Researcher: The target is the sulfur reduction protein DsrE from Methanofollis: MESYRAIFHLDESAKAPLVFANLGNLLDDLGGSVVVEVVANSEGVKAFLLTGQYTGRFREYAEQGVQFAVCANSLRALGFTRDDFPRAVRVVPSGVGEIVRRQAEGYAYIRP

The starting antibody Fv, numbered sequentially along each chain, is: VH: QVQLQESGPGLVKPSQTLSLTCSFSGFSINDKRYGEGWIRQPSGKGLEWLAYINFDGRSDYNPSLKSRLTISKDTSKNQVSLKITSVTAADTAVYFCARMGKNLAQYWGQGTLVTVSS VL: DIQMTQSTSSLSASVGDRVTITCRASQRIDGQIAWYQQKPGKAVKLLIYYVDWLQSGVPSRFSGSGSGTDYTLTISSLQQEDFATYFCQQIKSPPGTFGQGTKLEIK

Modeller: Every structure and binding outcome here is a computed prediction, not a measurement.

Researcher: Does binding get worse or better with light L54Y?

Modeller: Neither, by the prediction, so the start remains the running best. This CDR-L2 position hydrogen-bonds to target R59 through its backbone, which leucine and tyrosine both do.

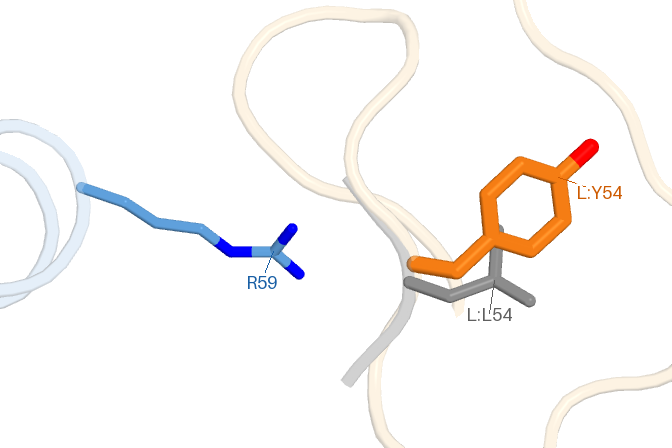
Light L54Y is shown near target R59, with the old side chain gray, the new one orange and the target blue. Each close-up shows one of several predicted models, with close polar atoms joined by dashes; the text follows the consensus of the predictions, so the two can differ.

Researcher: Does light Y50V weaken or strengthen the grip?

Modeller: It is predicted to weaken it. In CDR-L2, tyrosine lies against target A62 and A88, whereas the shorter valine reaches only A88. Hydrogen bonds to target Q67 and R87 also disappear elsewhere.

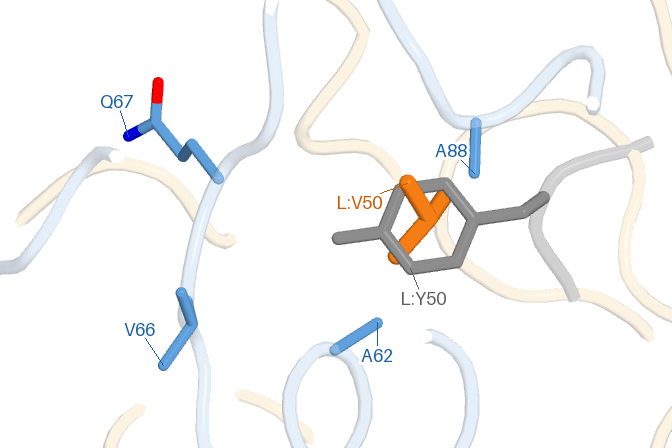
Light Y50V is shown with target A62, V66, Q67 and A88.

Researcher: Is the effect of light G31N on affinity positive, negative or null?

Modeller: Positive, as modelled, and this design becomes the running best. The CDR-L1 glycine has no lasting contact, while asparagine supplies an amide and hydrogen-bonds to the backbone of target R87. Heavy R33 also gains a bond to the backbone of target G24.

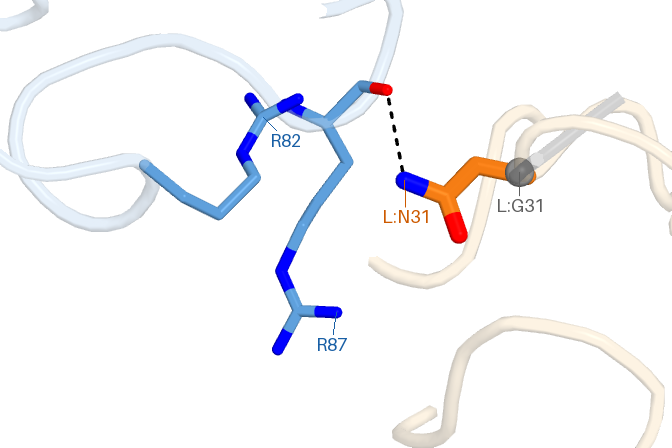
Light G31N is shown with target R82 and R87.

Researcher: Is the heavy R58H version a better binder than the running best?

Modeller: No, they are predicted to be on par, so arginine stays. Both touch target M1 from CDR-H2. Histidine trades a hydrogen bond to the target E2 backbone for one to S33 and packing against G32 and S33, apparently an even exchange.

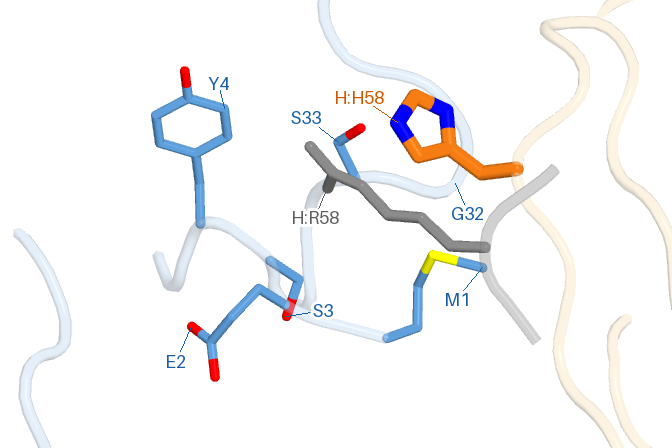
Heavy R58H is shown with target M1, E2, G32 and S33.

Researcher: Would it bind better or worse after light Y49D?

Modeller: Neither, the expected binding is similar, and tyrosine stays. This framework tyrosine hydrogen-bonds to target R59 and E63. Aspartate forms a salt bridge with the first but brings negative charge near the second, so attraction and repulsion may cancel.

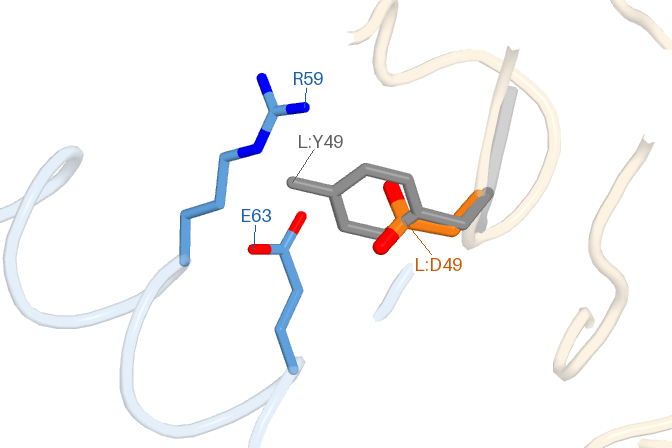
Light Y49D is shown with target R59 and E63.

Researcher: How is binding affected by light D30S+L54D?

Modeller: Very negatively, in the prediction. Serine in CDR-L1 still touches target R90, though without an opposing charge, and light D54 keeps the backbone bond to target R59. Farther away, heavy R33 loses its salt bridge with target D28. The local contacts don't explain so large a drop, and neither substitution can be blamed alone.

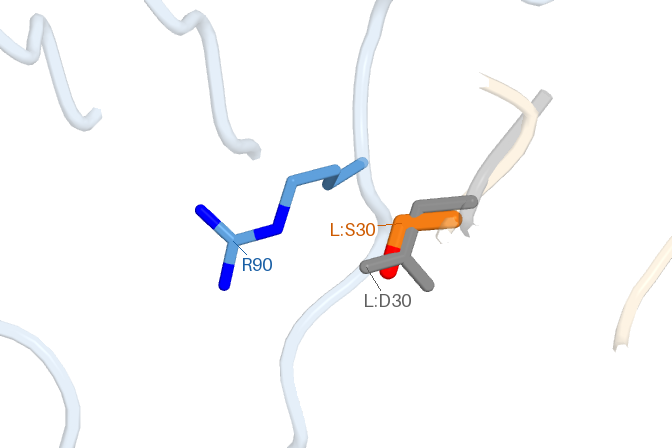
Light D30S is shown with target R90.

Researcher: Does binding get worse or better with light D30E+Q32H?

Modeller: Most likely neither, as computed, so the pair is not kept. In CDR-L1, the longer glutamate adds a salt bridge to the existing contact with target R90, and histidine preserves glutamine's hydrogen bond to target Q67. The extra bridge brings no evident benefit in this pair.

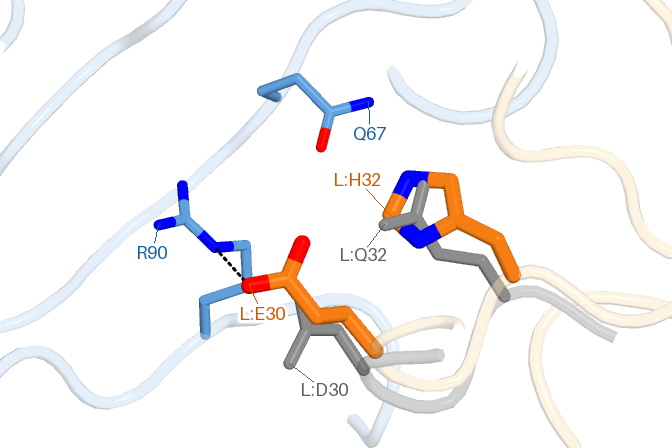
Light D30E+Q32H is shown with target Q67 and R90.

Researcher: Does heavy D60E + light Y50E weaken or strengthen the grip?

Modeller: It greatly weakens the predicted grip. Heavy D60 in CDR-H2 has no stable contact, and glutamate only grazes target S3. Light E50 keeps target A88 but loses A62, as valine does. Replacing a ring with a charge beside two alanines is plausibly costly, though the two substitutions can't be separated.

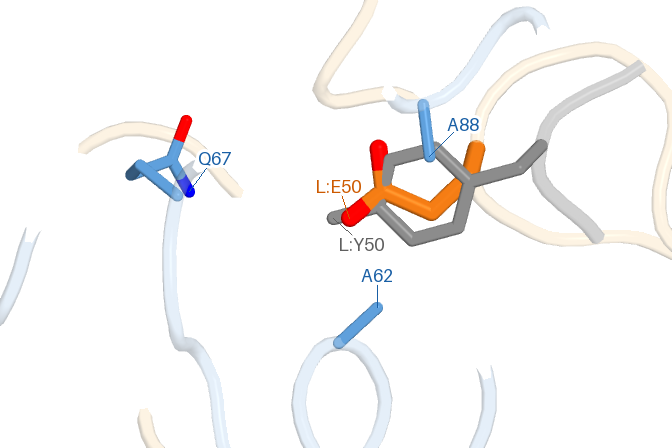
Light Y50E is shown with target A62, Q67 and A88.

Researcher: Is the effect of light Y49R positive, negative or null?

Modeller: Strongly negative for predicted affinity. Tyrosine's two hydrogen bonds give way to a salt bridge with target E63 and a positive charge close to target R59. Since aspartate is tolerated here, repelling R59 seems costlier than repelling E63. Heavy R33 also loses contacts with target G24, D28 and Q64.

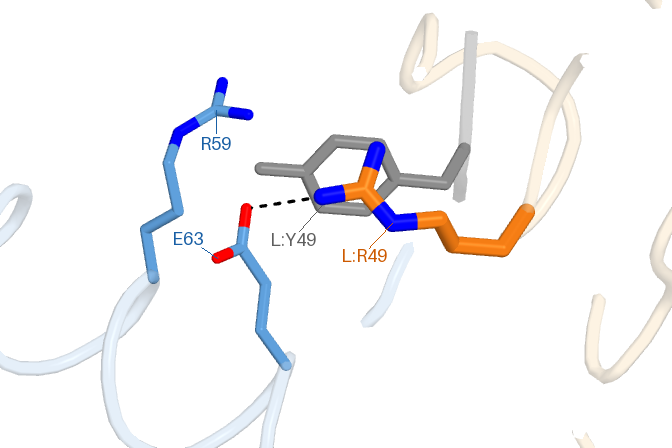
Light Y49R is shown with target R59 and E63.

Researcher: Is the light D30Y version a better binder than the running best?

Modeller: No, it is predicted to be poorer. Tyrosine rests against target R90 just as aspartate does, but lacks the negative charge. Together with the serine and glutamate designs, that suggests an acid suits this spot.

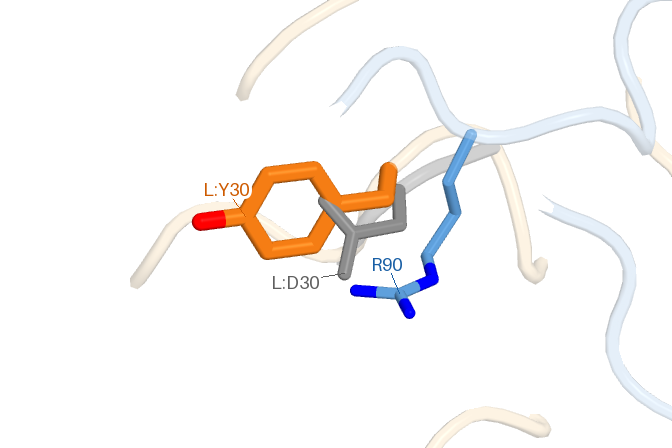
Light D30Y is shown with target R90.

Researcher: Would it bind better or worse after light Y49N?

Modeller: Worse, as modelled. Asparagine keeps the hydrogen bond to target E63, but no longer packs against it or bonds to target R59. Tyrosine and aspartate both engage that arginine favorably, which may be what matters here.

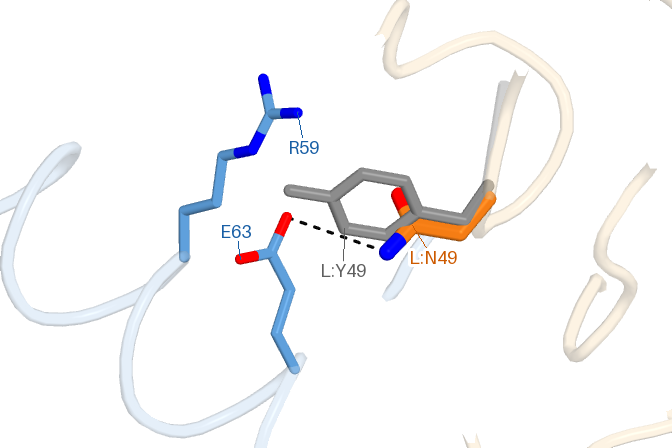
Light Y49N is shown with target R59 and E63.

Researcher: How is binding affected by heavy D31N+F55Y?

Modeller: Positively, by the prediction, making this the running best. Heavy position 31 in CDR-H1 has no persistent contact either way. In CDR-H2, tyrosine keeps phenylalanine's packing against target L30, extends it to G31 and hydrogen-bonds to the L30 backbone. Heavy R33 and Y34 also gain bonds to target Q64. The added hydroxyl is a plausible cause, but no design isolates it.

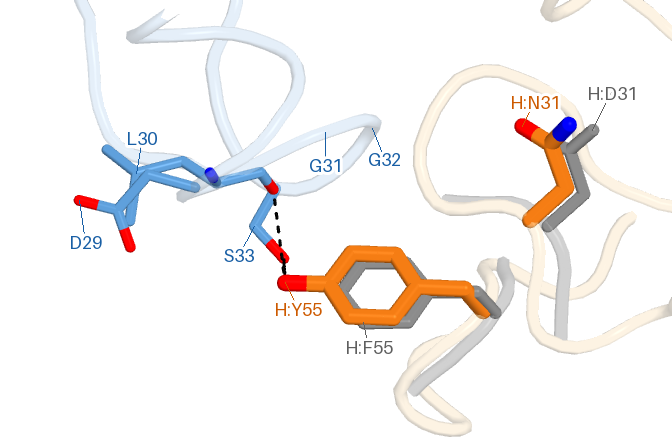
Heavy D31N+F55Y is shown with target D29, L30, G31, G32 and S33.

Researcher: Does binding get worse or better with heavy N54I?

Modeller: Better, as computed, and it becomes the running best. This CDR-H2 asparagine touches target M1 and G32 and hydrogen-bonds to S33, while isoleucine packs against all three. Heavy D56 and R58 lose their bonds to target S33 too, so a snug nonpolar fit seems to outweigh those polar contacts.

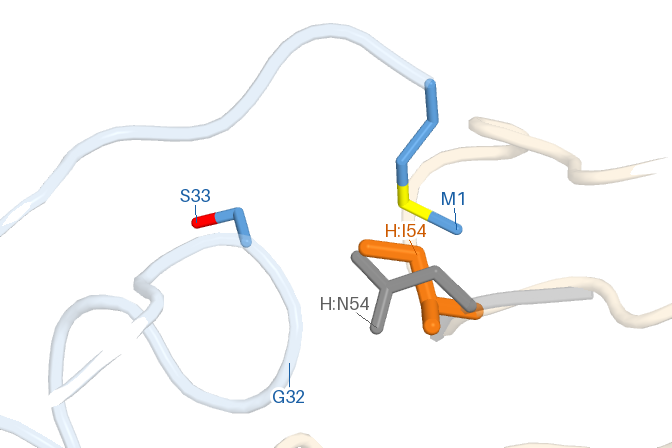
Heavy N54I is shown with target M1, G32 and S33.

Researcher: Does heavy I54T+D60G weaken or strengthen the grip?

Modeller: It is expected to weaken it. The smaller threonine keeps only target G32. In the running best, heavy D60 touches target M1 and hydrogen-bonds to its backbone, and glycine does neither. Both substitutions let go of that methionine, so either could contribute.

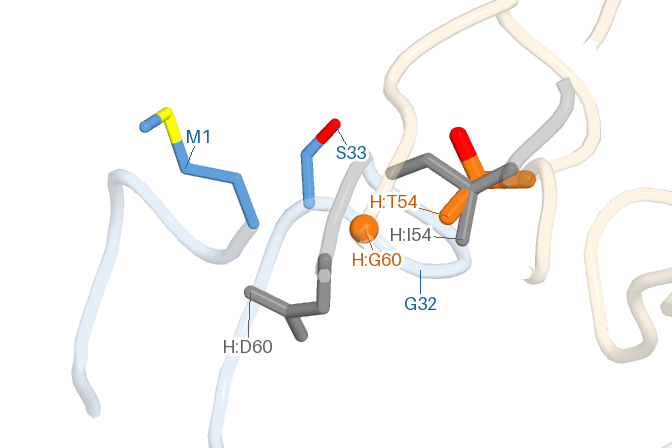
Heavy I54T+D60G is shown with target M1, G32 and S33.

Researcher: Is the effect of light N31W+Q32S positive, negative or null?

Modeller: Negative for modelled affinity. Tryptophan leans on target R82 and R87 but gives up asparagine's bond to the R87 backbone, and the short serine loses glutamine's bond to target Q67. The new packing apparently doesn't repay those losses.

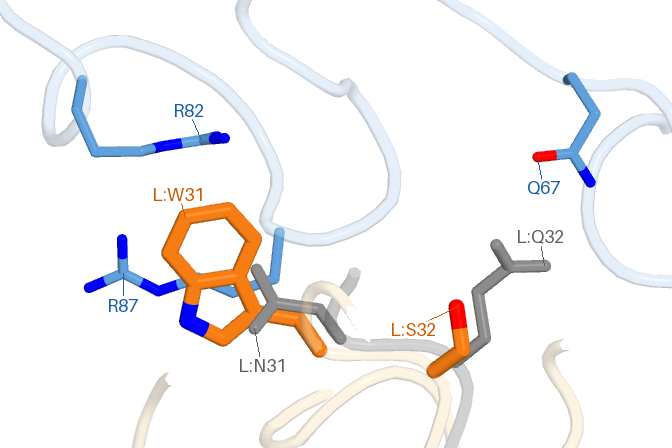
Light N31W+Q32S is shown with target Q67, R82 and R87.

Researcher: Is the heavy I54R version a better binder than the running best?

Modeller: No, it is predicted to be far poorer. Arginine touches target G32 and hydrogen-bonds to its backbone, but abandons isoleucine's packing against target M1 and S33. A long, charged side chain seems ill suited to this patch.

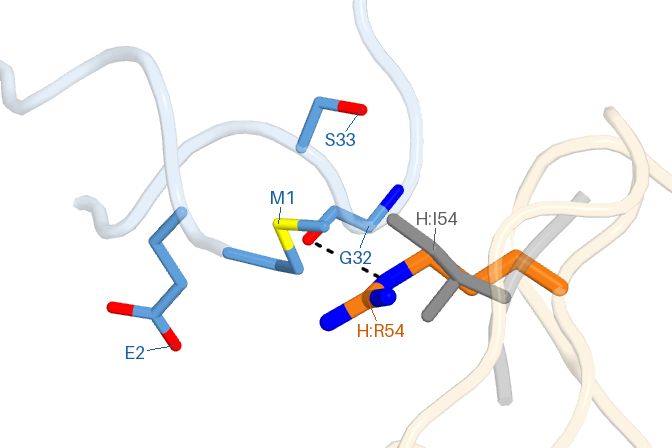
Heavy I54R is shown with target M1, E2, G32 and S33.

Researcher: Which design is best overall?

Modeller: The one carrying light G31N and heavy D31N+N54I+F55Y, which has a confidently modelled interface and is predicted to bind far better than the start. Its sequence is: VH: QVQLQESGPGLVKPSQTLSLTCSFSGFSINNKRYGEGWIRQPSGKGLEWLAYIIYDGRSDYNPSLKSRLTISKDTSKNQVSLKITSVTAADTAVYFCARMGKNLAQYWGQGTLVTVSS VL: DIQMTQSTSSLSASVGDRVTITCRASQRIDNQIAWYQQKPGKAVKLLIYYVDWLQSGVPSRFSGSGSGTDYTLTISSLQQEDFATYFCQQIKSPPGTFGQGTKLEIK

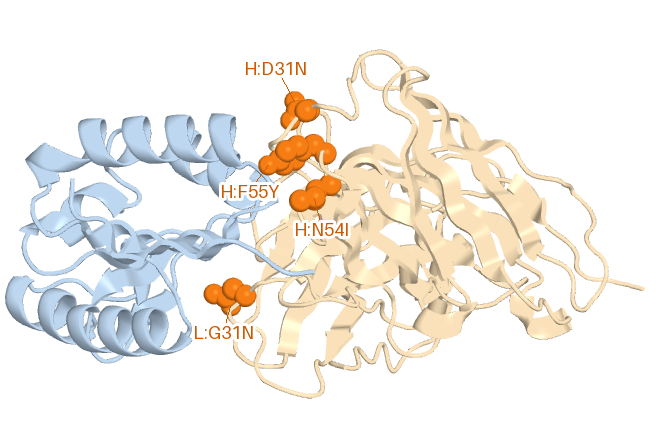
The whole final complex is shown with the target pale blue, the binder pale orange and the side chains that differ from the start as orange spheres.

Researcher: What does this target want from a binder?

Modeller: On the heavy chain, the predictions favor close packing against target M1 and the loop from L30 to S33. That means nonpolar isoleucine at heavy 54 and probably a ring that can hydrogen-bond at heavy 55, with heavy Y52, R58 and D60 around the methionine. Heavy R33, never substituted, reaches target G24, D28 and Q64, and many poorer designs lose some of those contacts.

On the light chain, they favor asparagine at 31 for the target R87 backbone, a hydrogen-bonding partner at 32 for target Q67, and an acid at 30 beside target R90. Aromatic light Y50 and the unvaried light W53 cover target A62 and A88, while light 49 does best when it pairs favorably with target R59.

The predictions argue against arginine at heavy 54 or light 49, against losing the ring at light 50, and against assuming that a new salt bridge is a gain regardless of the charges around it.